The target was the Regulator of ribonuclease activity B domain-containing protein from Microbulbifer hydrolyticus.

Target sequence: MKLVEELMQAAEADTDVLRSLDSNGDRFSVPRDVDFLIRATSRENAEIIAGFVNDFSYGAANTQESDGQWSVLIIVHMPVTQPVILSVSGFMLCIARLFGAEYDGWGCIAAGKT

Starting minibinder sequence: MRRFRLDPDDPEDEILIMVATVLMSLLILLGSEDPETRERAERQMRRAARYFAEKLGVDEEELIEASEKLYEYRIRRFRLR

Predicted complex (target, then binder):
């Protein structure tokens, strides 16, 4: 699949998550912790990705392992307004592709007021 | 030296679109809260832009400009309902 097509499909999925948050009364402009998950190919791959994210202060990245599956959990304190979340989600997809890993999506707790 | 041209519909530009998206997302990700954080984000974005421009053999300023155009292209094609 071409990268542009993958980015557009991810943006559609991200927008669907936003629709769900909106139906639950979420206020997109309220910053919250947003979790991004990248599935890595190895411990070394995960550590390289986490190092890149941390070195450039793109979020707080930690490697984790479960049953031989290595991943990178990236936490960003951010709003989820559509322009911002589409850009950050696309960033995570591109980072995963650049380092030979797979982007596994994002999630957060709904932020209804503050 | 490659003439930098970013066309989201041209498959030959796929790597440049990837890098441009990363650079644009870096600015937004790092600068979302206050002026000092945004200044830090801009410095980090320029550091990344130099890194990728060198690796790709393209002009750093043109890569940044293309990132802005890709951002507008992506946002314009998606609407929240």
């Amino acid at each position: 699949m071409k990268l542009v097509e993958e980015l557009m499909q991810a943006a559609e999925a991200d927008t669907d998550v936003l629709r769900s948050l909106d139906s639950n009364g979420d206020r997109f402009s309220v910053p919250r912790d947003v979790d991004f998950l990248i599935r890595a190919t190895s411990r070394e791959n995960a550590e390289i990705i986490a190092g890149f994210v941390n070195d450039f202060s793109y979020g707080a990245a930690n490697t984790q392992e479960s049953d031989g599956q290595w991943s990178v959990l990236i936490i960003v304190h951010m709003p989820v307004t559509q322009p911002v979340i589409l850009s950050v989600s696309g960033f995570m997809l591109c980072i995963a592709r650049l380092f030979g890993a797979e982007y596994d999506g994002w999630g957060c707790i709904a932020a209804g007021k503050t | 030296m490659r003439r930098f041209r970013l066309d989201p519909d041209d498959p030959e530009d796929e790597i440049l679109i990837m890098v441009a998206t990363v650079l644009m997302s870096l600015l937004i990700l790092l600068g979302s809260e206050d002026p000092e954080t945004r200044e830090r984000a801009e410095r980090q974005m320029r550091r990344a832009a130099r890194y990728f421009a060198e690796k790709l053999g393209v002009d750093e300023e043109e890569l940044i400009e293309a990132s802005e155009k890709l951002y507008e292209y992506r946002i314009r094609r998606f609407r929240l309902r």

All structures and binding outcomes described here were computed, with no experimental measurements behind them.

## Variant 1: L29H+E33D+R74P

Relative to the parent sequence (the best design so far, here the starting one), L29H+E33D+R74P weakened the predicted association with the target. Binder L29, in helix 1, had packed against target Y58, V76 and V88, and R74, in helix 3, had hydrogen-bonded to the backbone of target L86. Loop residue E33 had no stable contact. The variant could not be placed reliably. A polar histidine in a hydrophobic site or a proline in a helix could each have been responsible.

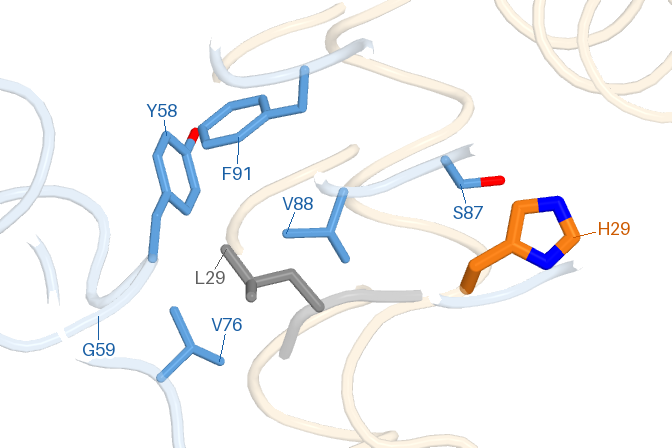
L29H near target Y58, V76 and V88, with the variant laid onto the earlier pose (old side chain gray, new orange, target residues blue). Here and below, any dashes link polar atoms that lie close in one sampled model; some don't hold up in repeat predictions, and the text doesn't count them.

## Variant 2: V22A

The V22A binder was predicted to underperform the parent sequence. In helix 1, V22 had rested against target F91, C94 and I95. No clear binding mode emerged with alanine, whose lone methyl group probably left this hydrophobic patch underfilled.

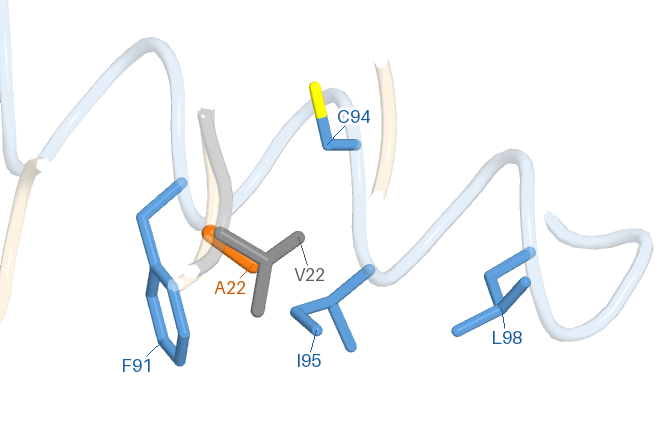
V22A beside target F91, C94, I95 and L98.

## Variant 3: R47W

R47W left the modelled hold on the target much looser. Binder R47, in helix 2, had lain against target F56, and the variant's position was uncertain. A rigid indole may have fitted poorly where a flexible, charged chain could follow the ring and still reach solvent.

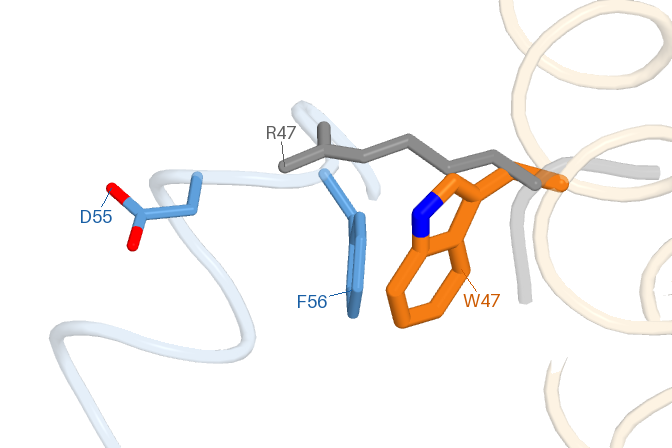
R47W beside target D55 and F56.

## Variant 4: I17V

Relative to the parent sequence, I17V weakened the predicted association. Binder I17, in helix 1, had only grazed target V4 and L7, yet the variant had no dependable placement. Such marginal contacts did not readily explain the result.

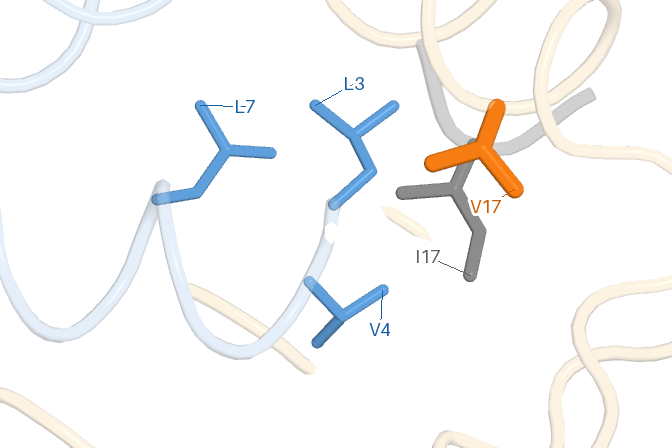
I17V beside target L3, V4 and L7.

## Variant 5: T21S

The T21S binder was predicted to fall far short of the parent sequence. In helix 1, T21 had packed against target G90 and C94, and no convincing complex was obtained with serine. Glycine leaves a hollow on a helix surface, and the threonine methyl group, which serine lacks, probably helped fill it.

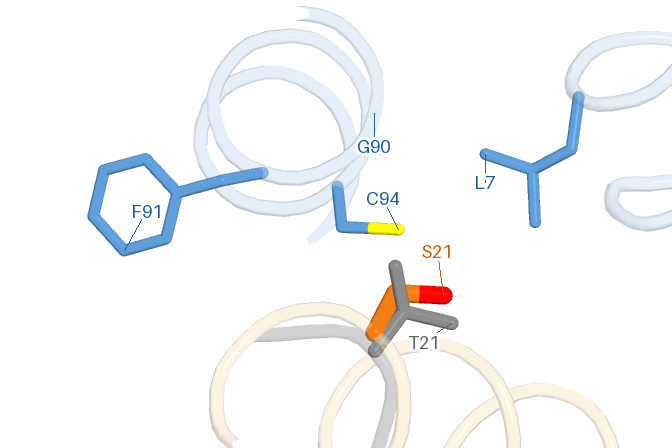
T21S beside target L7, G90, F91 and C94.

## Variant 6: L56F

L56F left the modelled hold on the target tighter. In binder helix 2, L56 had made no lasting contact, whereas phenylalanine reached target L98. The longer aromatic side chain appeared to extend the hydrophobic interface. Binder S25 also gained a hydrogen bond to target S87, and binder Y51 packed against target F52. This variant became the parent sequence.

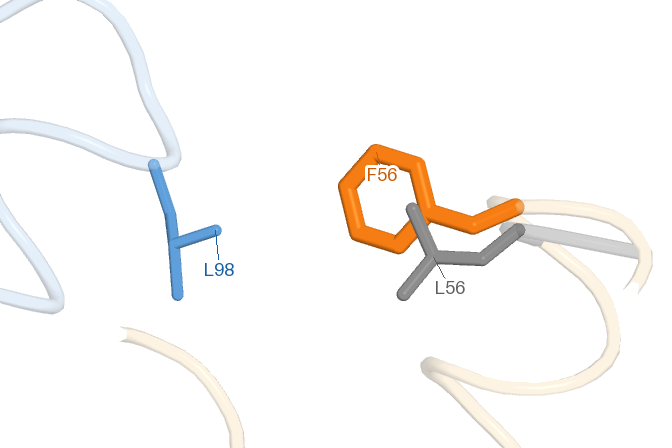
L56F beside target L98, with the old binder laid onto the new pose.

## Variant 7: V19I

Relative to the new parent sequence, V19I weakened the predicted association. Both valine and isoleucine touched target L98 from helix 1. Further along, however, binder T21 lost its contact with target G90, and binder S25 lost its packing on target Y58 and its hydrogen bond to S87. In this background, the extra carbon may have shifted the helix.

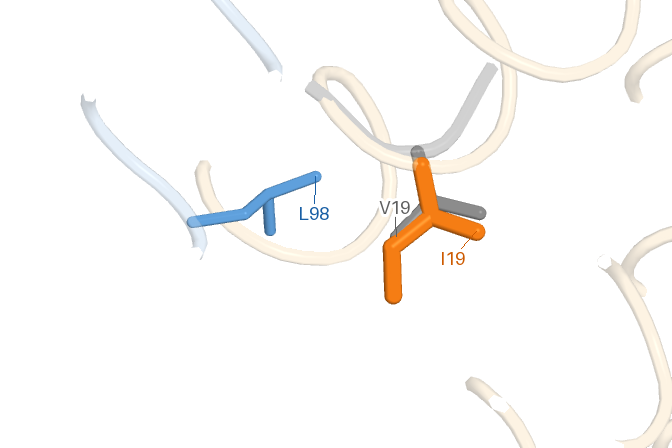
V19I beside target L98.

## Variant 8: V22A+K55R

The V22A+K55R binder was predicted to perform far below the parent sequence. Binder V22 had packed against target F91, C94 and I95, while K55, in helix 2, had no persistent partner. The binding mode was unresolved. Since V22A had been unfavorable alone, it was the likelier cause.

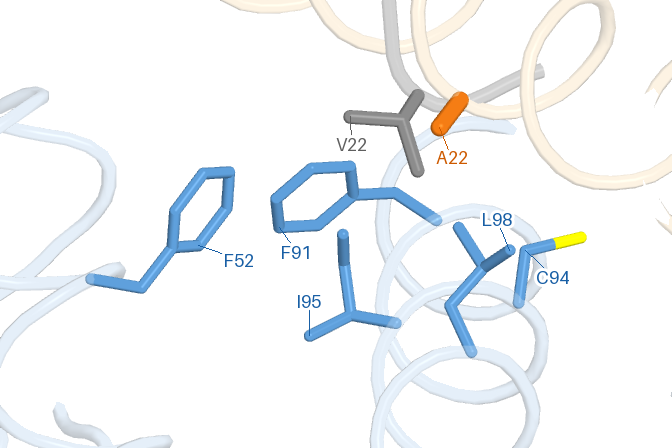
V22A beside target F52, F91, C94, I95 and L98.

## Variant 9: L26V

L26V left the modelled hold much looser. Binder L26, in helix 1, had contacted the rings of target Y58 and F91, and the variant could not be positioned with confidence. Valine is shorter and less favorable in helices, so hydrophobicity without leucine's shape was apparently insufficient.

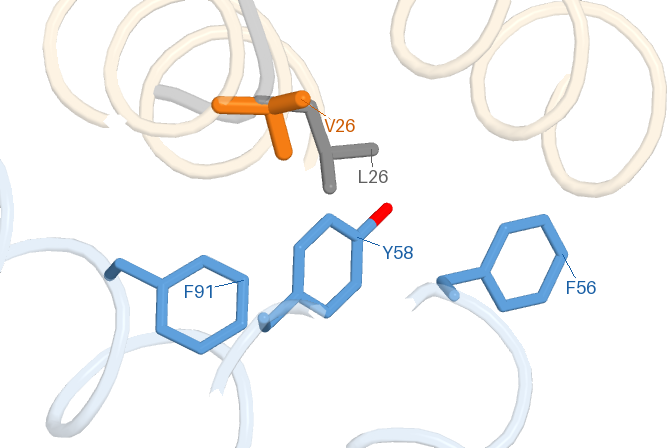
L26V beside target F56, Y58 and F91.

## Variant 10: E36K+F52L+K55R

Relative to the parent sequence, E36K+F52L+K55R greatly weakened the predicted association. Of these helix 2 residues, only binder F52 had steadily engaged the target, at its F52 and L98. No reliable complex emerged. Losing the aromatic ring was a plausible cause, although the charge reversal at position 36 and K55R could not be excluded.

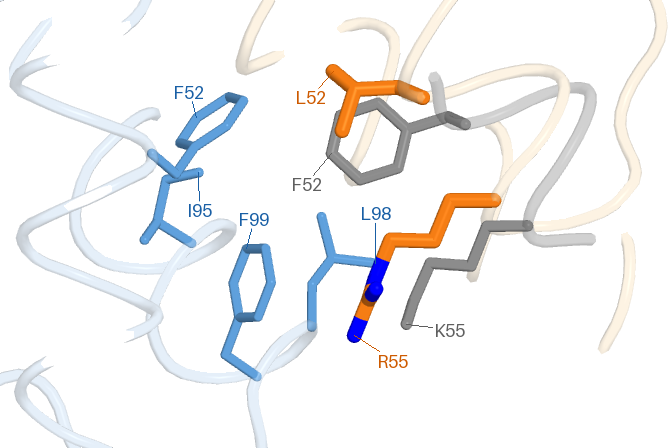
F52L and K55R beside target F52, I95, L98 and F99.

## Variant 11: P8L+T21S+Y51K

The P8L+T21S+Y51K binder was predicted to underperform the parent sequence by a wide margin. Binder loop residue P8 had touched target V4, T21 had covered G90 and C94, and Y51 had packed against F52 and F99. The variant's placement was uncertain. T21S had been costly alone, and exchanging an aromatic ring for a charge beside two phenylalanines may have added to the loss.

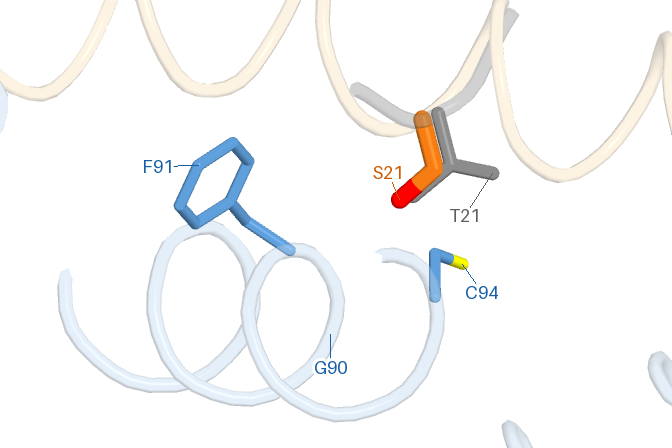
T21S beside target G90, F91 and C94.

## Variant 12: L26E

L26E left the modelled hold much looser. Glutamate formed a hydrogen bond to target Y58 in place of leucine's packing against Y58 and F91. Binder T21 also lost target G90, and binder S25 lost its Y58 contact and its hydrogen bond to S87. The new bond probably could not offset reduced packing and the cost of drawing a charge out of water. As with L26V, the site appeared to need a nonpolar side chain of sufficient reach.

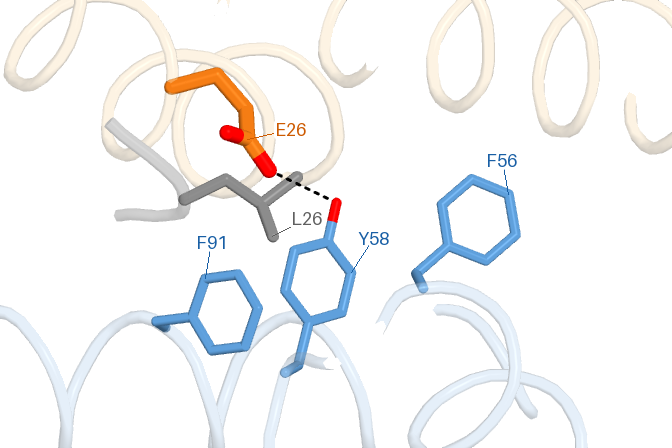
L26E beside target F56, Y58 and F91.

## Variant 13: V22A+K55R+S67A

Relative to the parent sequence, V22A+K55R+S67A sharply weakened the predicted association. Neither K55 nor S67, in binder helix 3, had held a steady contact, and no trustworthy pose resulted. Trimming V22 away from target F91, C94 and I95 remained the simplest explanation.

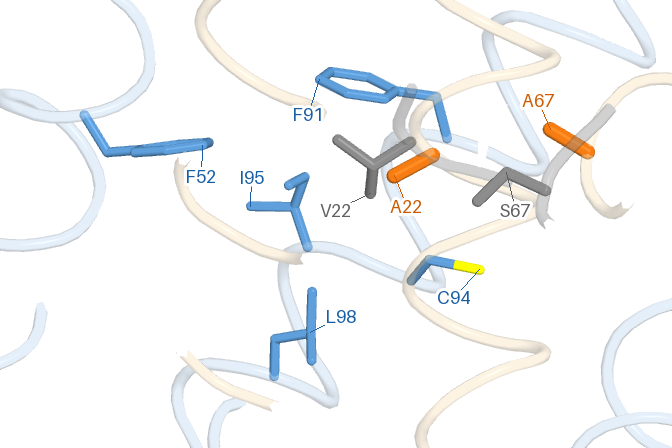
V22A and S67A, shown with target F52, F91, C94, I95 and L98.

## Variant 14: M18Y

The M18Y binder was predicted to perform far worse than the parent sequence. In helix 1, M18 had nestled among target L3, C94, R97 and L98. With tyrosine, the binding mode was undefined. Flexible methionine can adapt to an irregular pocket that a rigid phenol ring probably overfilled.

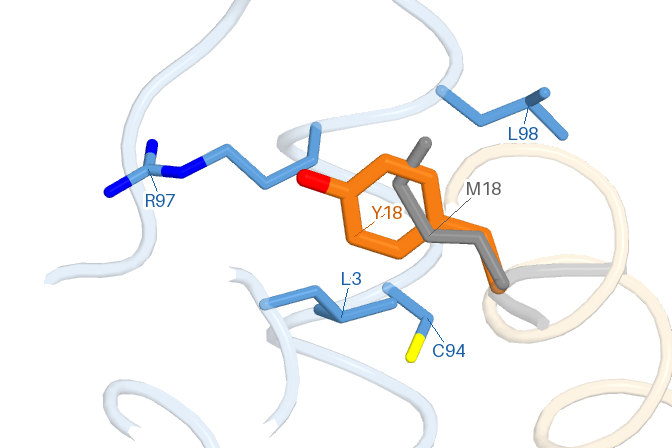
M18Y among target L3, C94, R97 and L98.

## Variant 15: V19W+V22S

V19W+V22S left the modelled hold much looser. Binder V19 had touched target L98, and V22 had lain on F91, C94 and I95. The variant found no convincing placement. Tryptophan may have crowded the first site while small, polar serine underfilled the second, but their effects were not separated.

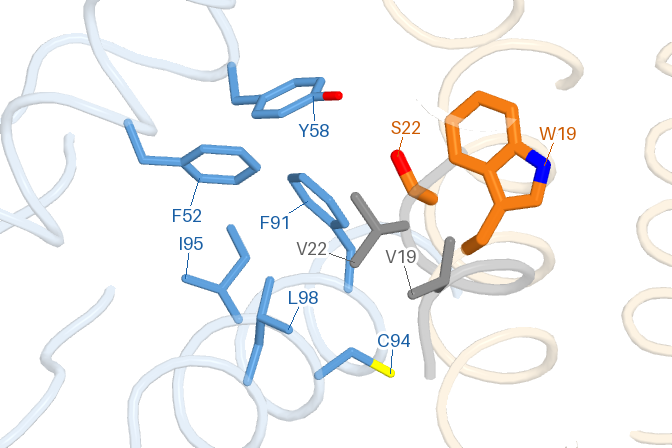
V19W and V22S beside target F52, Y58, F91, C94, I95 and L98.

## Variant 16: V22A+R74K

Relative to the parent sequence, V22A+R74K greatly weakened the predicted association. Binder R74 had only brushed target L7 in this parent, whereas V22 sat on F91, C94 and I95. The complex was again poorly defined, as in every variant that shortened V22, suggesting that this packing was the main loss.

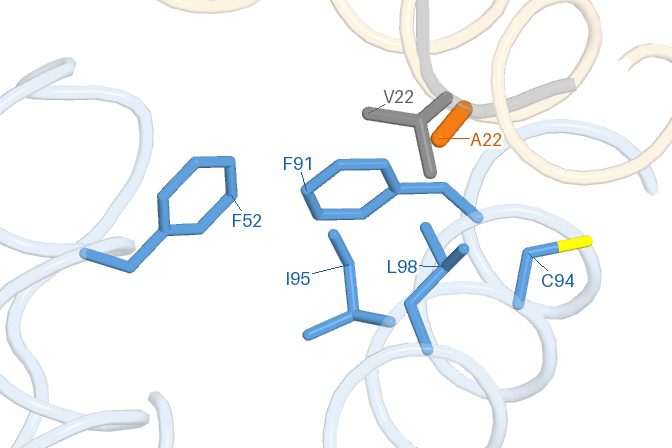
V22A beside target F52, F91, C94, I95 and L98.

## Variant 17: V19I+S32G+R74K

The V19I+S32G+R74K binder was predicted to outperform the parent sequence. Binder position 19 kept its contact with target L98, loop position 32 still had no steady partner, and position 74 went from grazing target L7 to grazing L86. Binder F52 and K55 both gained contacts with target F99, while binder F78 lost target M8.

Because V19I had been unfavorable alone, its effect either depended on context or was outweighed. Glycine may have let the loop and helices settle differently, but the local contacts did not explain the gain. All three substitutions were carried into the parent sequence.

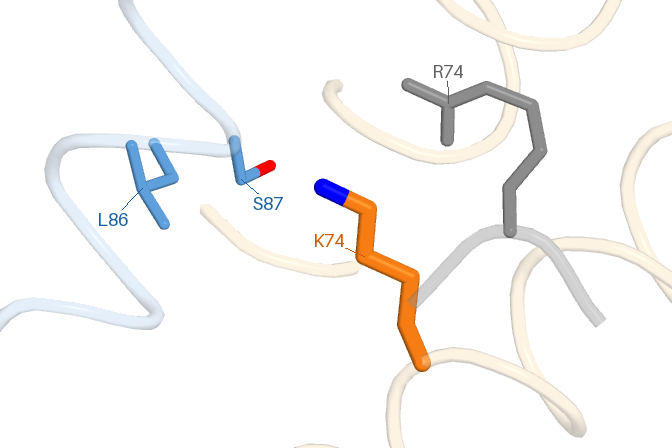
R74K beside target L86 and S87, with the old binder laid onto the new pose.

## Variant 18: T21V+K55R

T21V+K55R left the modelled hold tighter than that of the parent sequence. Binder T21 had touched only target C94 in this parent, whereas valine covered G90 as well. R55 kept the lysine's contact with target F99 and also reached I48. Elsewhere, binder A48, F52 and F56 gained target F52, I95 and F99, respectively. Binder E14 lost a hydrogen bond to the backbone of target L3, and binder L26 and F52 lost target F91 and L98, respectively.

Valine replaces threonine's hydroxyl with a methyl group, so the result agreed with T21S in suggesting a preference for nonpolar bulk. Arginine's earlier appearances had all been alongside substitutions that reduced packing, which may have masked any benefit. Neither substitution could be credited alone, and both were retained.

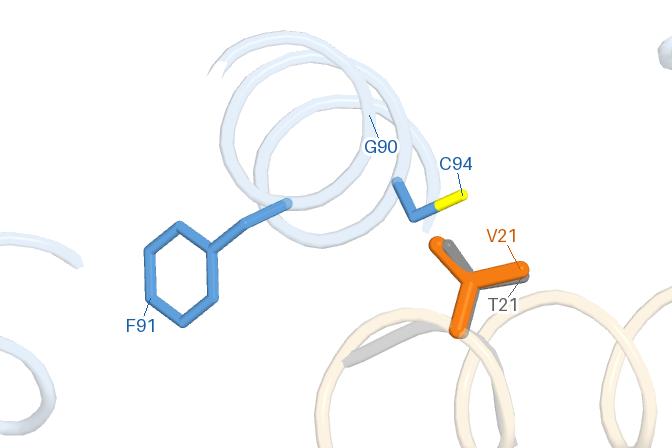
T21V beside target G90, F91 and C94.

## Final design and interface requirements

The best design carried V19I+T21V+S32G+K55R+L56F+R74K. It was predicted to bind far better than the starting design, with a confidently modelled interface.

Final sequence: MRRFRLDPDDPEDEILIMIAVVLMSLLILLGGEDPETRERAERQMRRAARYFAERFGVDEEELIEASEKLYEYKIRRFRLR

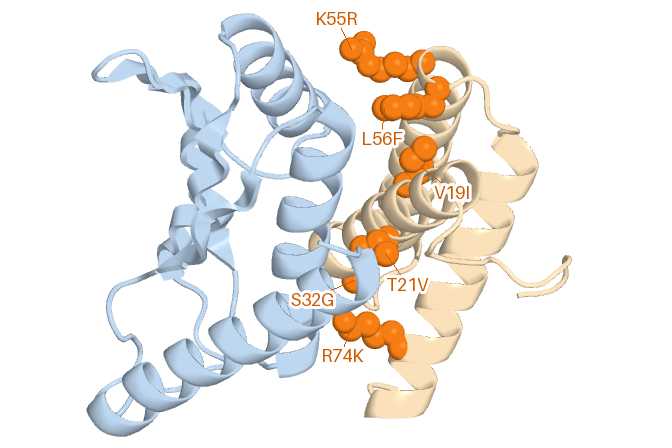
The final complex, with the target pale blue, the binder pale orange and side chains that differ from the start as orange spheres.

The predictions favored close nonpolar packing of binder helix 1 along the target helix bearing G90, F91, C94, I95 and L98. The preferred binder residues were a flexible methionine at 18, valines at 21 and 22, and a leucine at 26 against target Y58, with L29 continuing the surface to target V76. Polar contacts flanked this core: binder D9 and E14 formed salt bridges with target K2 and R97, and binder S25 hydrogen-bonded to target S87.

In helix 2, the favored designs placed aromatic residues at binder positions 51, 52 and 56 against the patch formed by target F52, I95, L98 and F99. Of these, only the phenylalanine at 56 was tested in isolation. Long, flexible arginines at binder positions 47 and 55 lay against target F56 and against I48 and F99, respectively.

The predictions disfavored shortening binder residues 17, 21, 22 or 26, placing a charge at 26, and introducing bulky rings at 18 or 47. Added size was best tolerated where it reached nearby hydrophobic surface, and a new hydrogen bond did not make up for lost packing.